Side-chain substitutions in a minibinder against a glycosyl transferase family 28 protein

The target is a glycosyl transferase family 28 C-terminal domain-containing protein from Gammaproteobacteria.

Target sequence: MILLLLGTNPYPFNRLLHAVDEWAKNNDQYIVAQTGHTPTDNVSIECHDFVDYSQIIEWIKQAEIVICQGGFGSIKDCIKYNKSIIAVPRNPEYNECQDSQIELVEALAEEGRIIPLYDVENLHDVIKQAVKFSPPESMISEIPVLVADTINEYIGLASK

Starting binder sequence: GDERLDLYRSFLAAVADLEAEGLEEEVEDVHVSFYIQTAVLAHRYGFRSARDVYDESVRRFRAS

Predicted starting complex, target first:
Amino acid sequence: MILLLLGTNPYPFNRLLHAVDEWAKNNDQYIVAQTGHTPTDNVSIECHDFVDYSQIIEWIKQAEIVICQGGFGSIKDCIKYNKSIIAVPRNPEYNECQDSQIELVEALAEEGRIIPLYDVENLHDVIKQAVKFSPPESMISEIPVLVADTINEYIGLASK
Amino acid sequence: GDERLDLYRSFLAAVADLEAEGLEEEVEDVHVSFYIQTAVLAHRYGFRSARDVYDESVRRFRAS
Repeated sequence: MILLLLGTNPYPFNRLLHAVDEWAKNNDQYIVAQTGHTPTDNVSIECHDFVDYSQIIEWIKQAEIVICQGGFGSIKDCIKYNKSIIAVPRNPEYNECQDSQIELVEALAEEGRIIPLYDVENLHDVIKQAVKFSPPESMISEIPVLVADTINEYIGLASK
Repeated sequence: GDERLDLYRSFLAAVADLEAEGLEEEVEDVHVSFYIQTAVLAHRYGFRSARDVYDESVRRFRAS
């Protein structure tokens, strides 16, 4: 299953939804989309506008690949469950958001944690890359452990 | 002050509050959020990784 997450941003993300729907016409893949405020007239893939958060998490857990909009919340949930993530930044020049998501997507791509998709014409190639992608497990576990060790060190230095 | 040090302090405060309330799932959410924000700082300021920002922040915190 491929999961498409457009989030709850009030701006439509037609560019991404259309690209995934067109891709699905030539590929035999089960796709579930959470579409939010994006219109779904003439879309052939399975669309759900708004669902409970628990349903989003169940879909994230089932997915082999998550294609998600470049919003902090969507990416956070996918990273939490260590998914193969294609992140597509919304662009204010296309009326897709108020604030650009490109810095966040670029940062996580540099970490090797997500696969960026800037031009939706590359969707097929990026999906092929995502099938082979194995997210680095150690990056997530290292930062929380290092912070916990630092906190414990400070507690140990304090006098009672 | 220093954005890296402020991020570190905010993280400690958020985790301590959630741990005091027994909200373990929310602690995990805060850990992932902290990683993402650290990665953004690394990108913005030309560090190689979120780990490099973390290490520099700890070094500066211990020196202050």

All structures here are computer models, and the effects on binding are estimates untested by experiment.

The first step changes binder glutamate 19, which has no steady target contact in helix 1, to arginine. Is this harmful or helpful?

Result: Helpful, the models suggest, and Arg19 enters the running best. It has no steady contact either. Elsewhere, binder Tyr35 and Arg51 gain packing against target Ile143 and Met139 respectively, while binder Tyr54 loses its hydrogen bond to Thr150. Any benefit seems indirect.

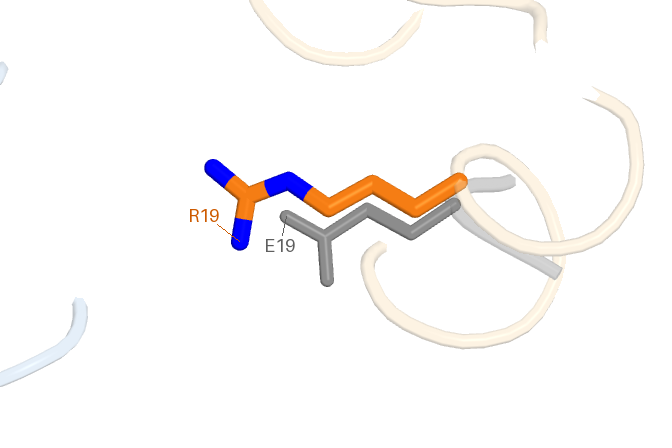
Glutamate 19 to arginine, with the old side chain gray and the new orange; target residues, blue in close-ups, are too distant to appear. Only one of the repeated predictions is pictured each time, with dashes for its possible hydrogen bonds; the text follows the consensus of the predictions, so the two can differ.

Binder Tyr54, in helix 3, rests against target Met139, Ile143, Leu146 and Val147. Suppose someone changes tyrosine 54 to leucine. Would that be an upgrade?

Result: Yes, a predicted upgrade, and it is carried forward. Leu54 keeps only Leu146, while binder Leu12 gains packing against target Ile151. A smaller hydrophobic side chain may let the helices settle more comfortably.

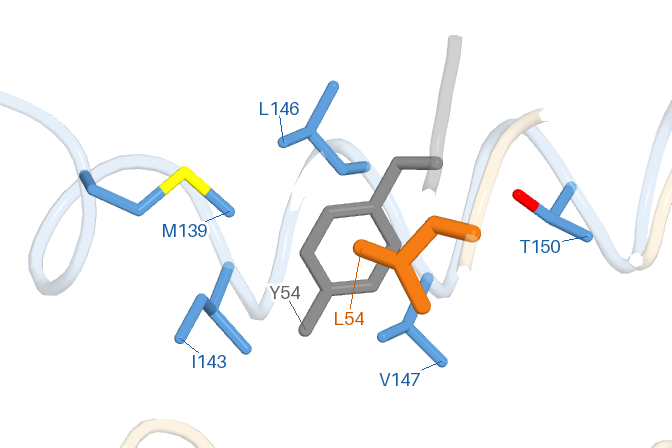
Tyrosine 54 to leucine, with target Met139, Ile143, Leu146, Val147 and Thr150.

In helix 3, binder Ala50 hydrogen-bonds through its backbone to target Glu111. Would changing alanine 50 to glutamine make binding weaker or stronger?

Result: Weaker, by prediction, so alanine stays. Gln50 lies against Glu111, but the backbone bond disappears, as do binder Tyr35's hydrogen bond and packing with that glutamate. The longer side chain probably crowds this spot.

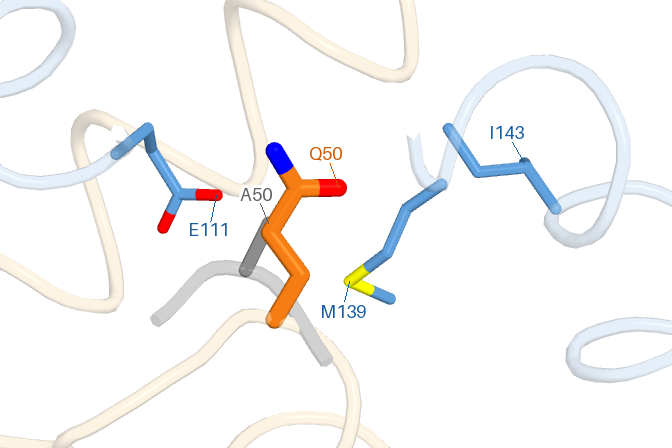
Alanine 50 to glutamine, with target Glu111, Met139 and Ile143.

Binder Ser49, in a loop, only grazes target Glu111. Would you expect changing serine 49 to histidine to destabilise the complex?

Result: Yes, it is predicted to, and serine remains. His49 merely brushes target Glu110 and Glu111, and binder Arg51 loses touch with Met139. The ring may disturb the loop while offering little in return.

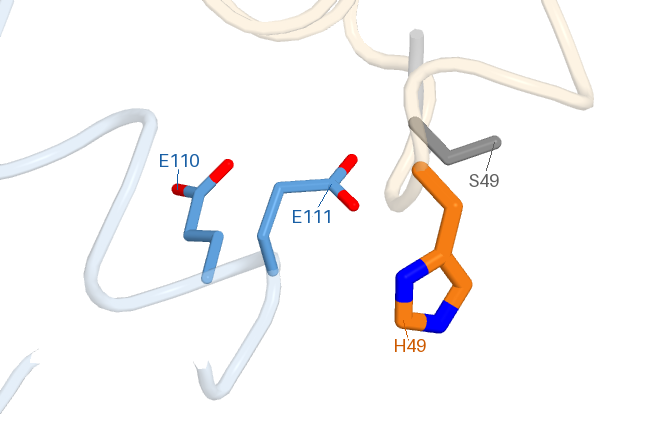
Serine 49 to histidine, with target Glu110 and Glu111.

Binder Leu5, in helix 1, touches target Ile151 and Tyr154. True or false: changing leucine 5 to isoleucine weakens binding.

Result: False; predicted binding barely shifts, and leucine is kept. Ile5 reaches the same partners, so either hydrophobic shape seems to serve.

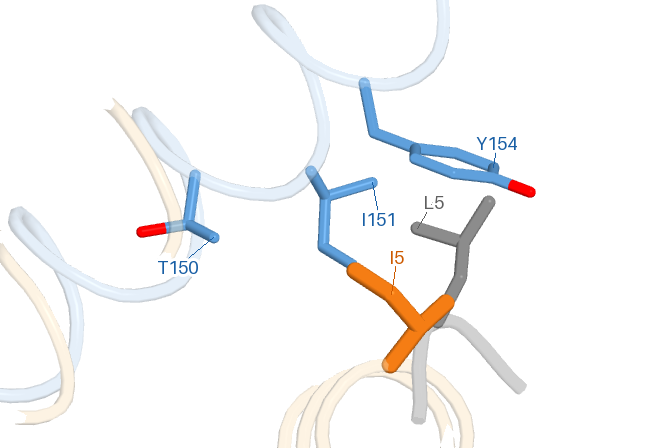
Leucine 5 to isoleucine, with target Thr150, Ile151 and Tyr154.

Binder Arg44, in helix 2, forms a salt bridge with target Glu103. I'm curious: does changing arginine 44 to tryptophan leave the target bound more firmly?

Result: No, far less firmly in the model, so arginine stays. Trp44 leans on Glu103 but cannot pair with its charge. Binder Val40 also loses Glu103, and binder His43 its hydrogen bond to Glu106. A bulky neutral ring appears ill suited to this acidic patch.

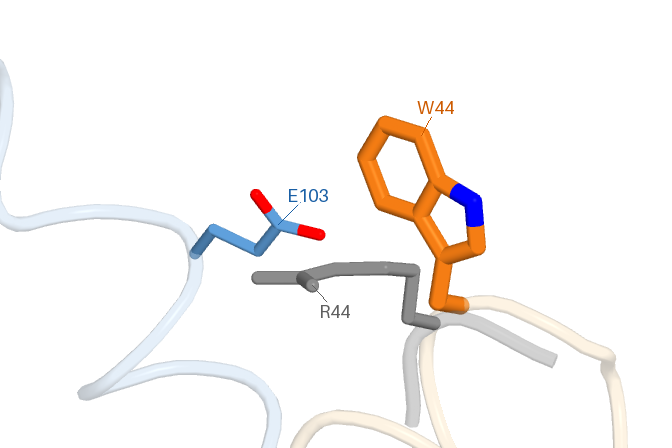
Arginine 44 to tryptophan, with target Glu103.

Binder Phe11 reaches from helix 1 to target Ile143, Pro144 and Val147. Is changing phenylalanine 11 to isoleucine harmful or helpful?

Result: Harmful, according to the prediction, and it is dropped. Ile11 holds no steady target contact. Although still hydrophobic, it is probably too short to span the gap.

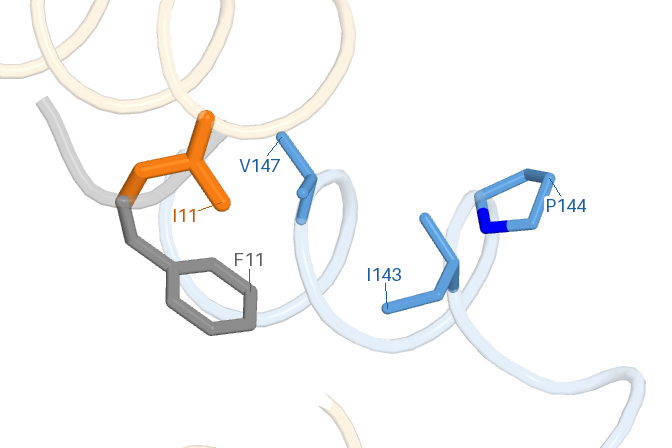
Phenylalanine 11 to isoleucine, with target Ile143, Pro144 and Val147.

Return to binder Arg44 and its salt bridge with target Glu103. Suppose we change arginine 44 to leucine. Is that an upgrade?

Result: No, a predicted downgrade, so Arg44 remains. Leu44 hardly reaches Glu103, and binder His43 loses contact with target Glu106. Since a smaller neutral residue also suffers, bulk alone is unlikely to be the problem.

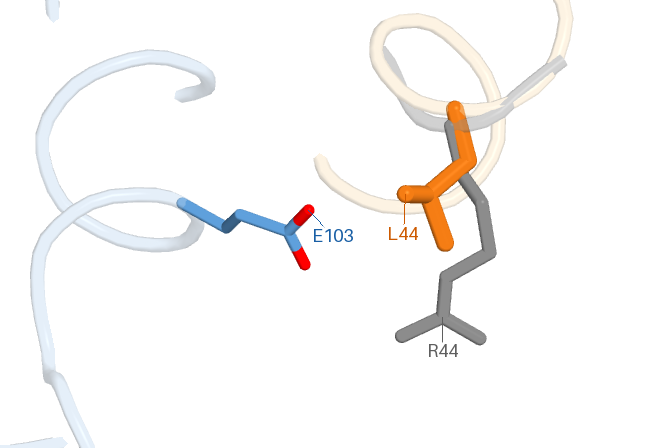
Arginine 44 to leucine, with target Glu103.

Binder Phe34, in helix 2, sits against target Ile143 and Val147. Would changing phenylalanine 34 to alanine give weaker or stronger binding?

Result: Weaker, the model indicates, and phenylalanine is retained. Ala34 only skims Val147, and binder Phe11 loses both Ile143 and Val147. The two rings seem to form a cluster in which one supports the other.

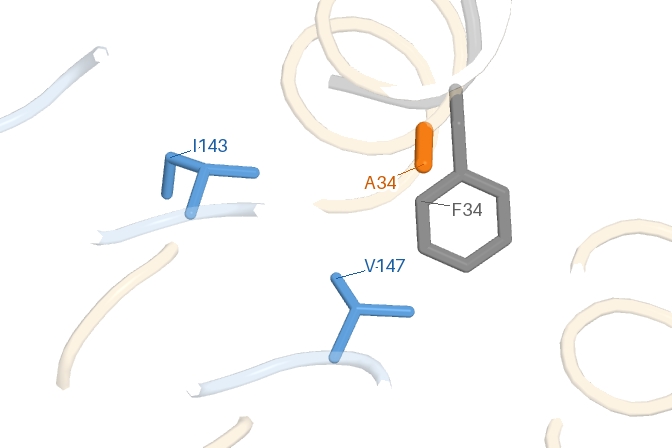
Phenylalanine 34 to alanine, with target Ile143 and Val147.

Consider again binder Arg44, paired with target Glu103. Would you expect changing arginine 44 to methionine to destabilise the complex?

Result: Yes, the modelled complex is less stable, and arginine stays. Met44 finds no steady partner, and binder Val40 loses Glu103, as it does with tryptophan and leucine. All three replacements lack a positive charge, the likeliest shared explanation.

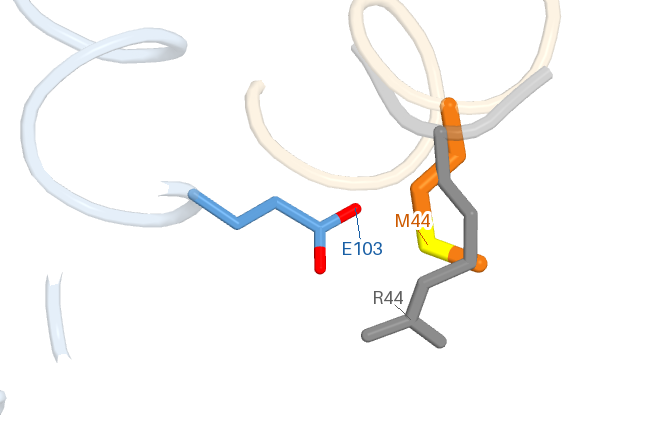
Arginine 44 to methionine, with target Glu103.

Binder Tyr35, in helix 2, hydrogen-bonds to target Glu111 and packs against it, Arg113, Met139, Ile140 and Ile143. True or false: changing tyrosine 35 to histidine weakens binding.

Result: True, by a wide predicted margin, so tyrosine is kept. His35 retains most partners and hydrogen-bonds to both Glu111 and Arg113, but binder Tyr8 loses target Val147. The extra hydrogen bond may be poor compensation for putting a smaller, more polar ring among hydrophobic neighbours.

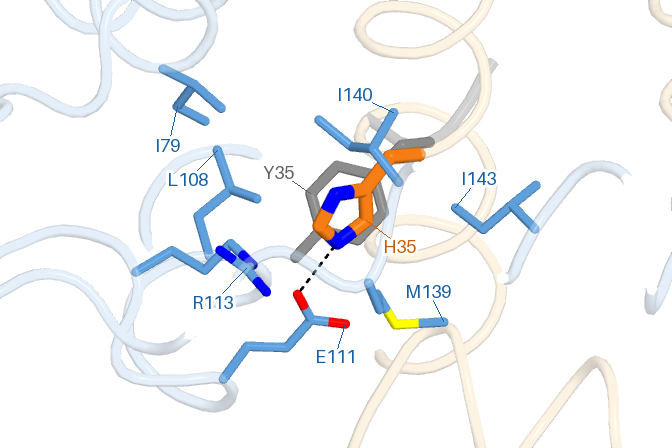
Tyrosine 35 to histidine, with target residues including Glu111, Arg113, Met139, Ile140 and Ile143.

Binder Ile36, in helix 2, nestles among target Phe72, Lys76, Ile79 and Leu108. I wonder, does changing isoleucine 36 to threonine tighten the hold?

Result: No, the predicted hold is much looser, and isoleucine remains. Thr36 keeps only Phe72 and Leu108, and binder Gln37 slips off Phe72. Threonine probably underfills this largely hydrophobic pocket while placing a hydroxyl in it.

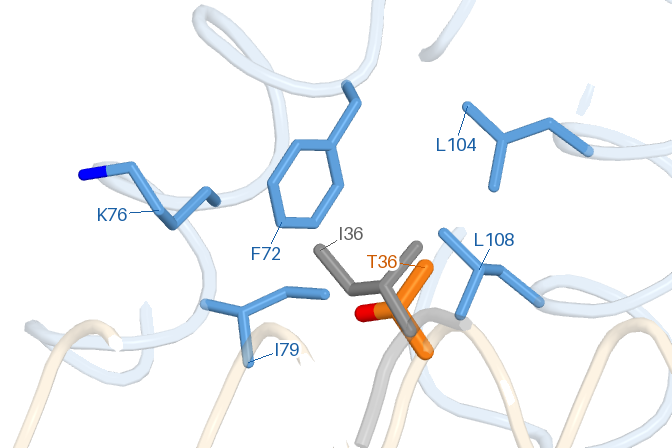
Isoleucine 36 to threonine, with target Phe72, Lys76, Ile79, Leu104 and Leu108.

Binder His31, in helix 2, lies against target Pro144. Is changing histidine 31 to isoleucine harmful or helpful?

Result: Helpful, in the prediction, and Ile31 joins Arg19 and Leu54 in the running best. It packs against target Ile143 instead, and binder Thr38, Ala50 and Leu54 all gain contact with Met139, though helix 1 gives up some contacts with Ile151 and Tyr154. A nonpolar side chain plausibly seats the binder better on this hydrophobic stretch.

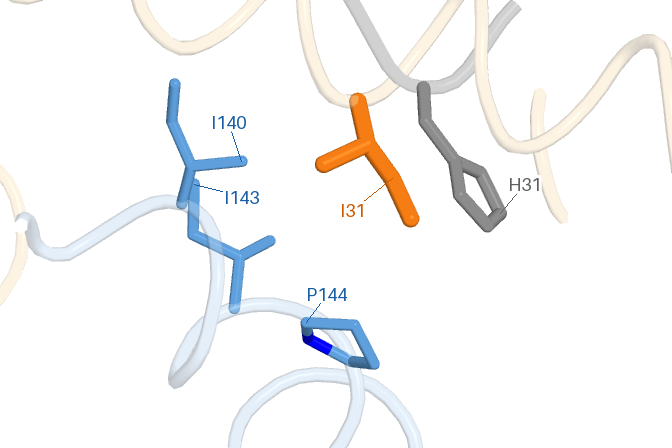
Histidine 31 to isoleucine, with target Ile140, Ile143 and Pro144.

Gly1, at the binder's tip, makes no lasting target contact. Suppose someone changes glycine 1 to serine. Would that be an upgrade?

Result: No, the models call it a wash, and glycine stays. Ser1 also lacks a steady partner, which probably explains the indifference.

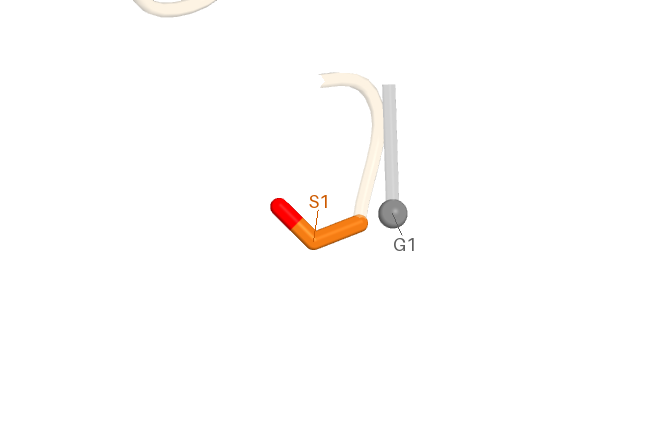
Glycine 1 to serine, with no target residue near enough to draw.

Binder Val30, in helix 2, has no steady target contact. Would changing valine 30 to alanine make binding weaker or stronger?

Result: Much weaker, by prediction, so valine is retained. Ala30 has no steady contact either, but binder Tyr35, Thr38 and Ala50 all lose target Met139, despite new contacts elsewhere. Valine may brace the binder's own fold, though the contacts do not establish this.

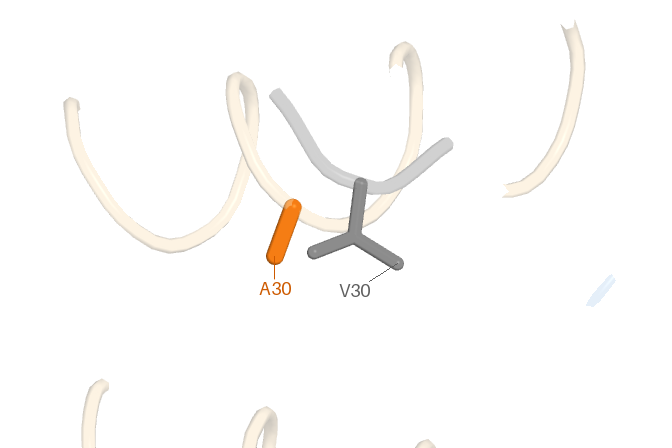
Valine 30 to alanine, with no target residue in range.

Binder Leu23 sits in a loop without a steady target partner. Would you expect changing leucine 23 to aspartate to destabilise the complex?

Result: No, predicted stability is about the same, and leucine stays. Asp23 also remains out of steady contact, and despite some shifts in packing elsewhere, the loop seems to tolerate the charge.

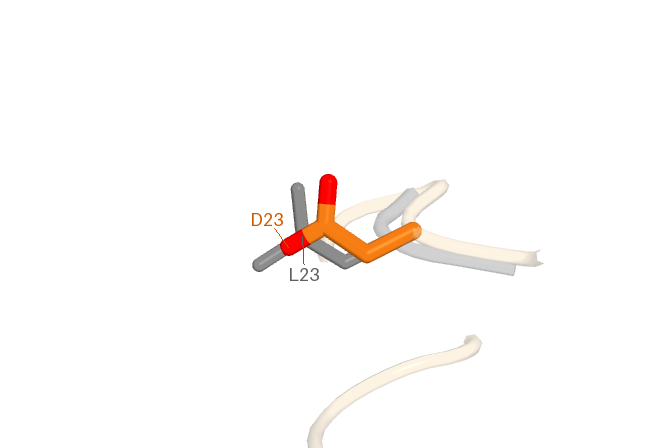
Leucine 23 to aspartate, with no target residue close enough to show.

Binder Asp17, in helix 1, makes no steady target contact. True or false: changing aspartate 17 to glutamate weakens binding.

Result: False; computed binding hardly moves, and aspartate is kept. Glu17 preserves the charge and gains no partner, so the extra length probably matters little.

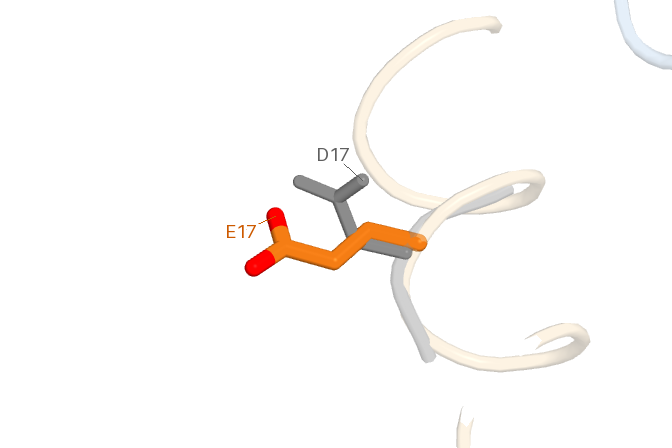
Aspartate 17 to glutamate, with no target residue near enough to appear.

The best design overall carries glutamate 19 to arginine, tyrosine 54 to leucine and histidine 31 to isoleucine. It is predicted to bind far better than the starting design, with a confidently modelled interface.

Final binder sequence: GDERLDLYRSFLAAVADLRAEGLEEEVEDVIVSFYIQTAVLAHRYGFRSARDVLDESVRRFRAS

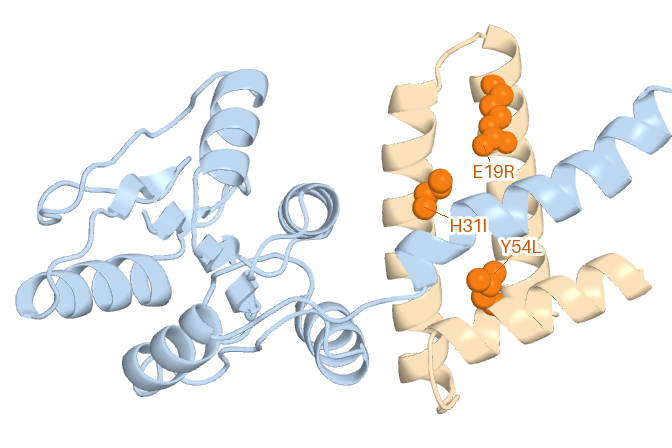
The final complex, with the target pale blue, the binder pale orange and the substituted side chains as orange spheres.

What does this target want? The predictions favor well-fitted hydrophobic side chains, centred on helix 2. Binder Ile36 fills the pocket by target Phe72, Ile79 and Leu108, and Tyr35 covers target Met139 and Ile140. Binder Phe11, Ile31 and Phe34 gather on target Ile143, while Leu54 meets target Met139 and Leu146.

Beside this packing, they favor a positive Arg44 opposite target Glu103 and a small Ala50 whose backbone reaches target Glu111. Binder Asp29 also pairs with target Lys76 and Lys80, and His43 with Glu106 and Glu110, though neither position is varied here. Away from direct contact, the models prefer arginine at binder position 19 and valine at 30.

They disfavor smaller side chains at binder positions 11, 30 and 34, smaller and more polar ones at 35 and 36, neutral hydrophobic ones at 44, and added bulk at 49 or 50.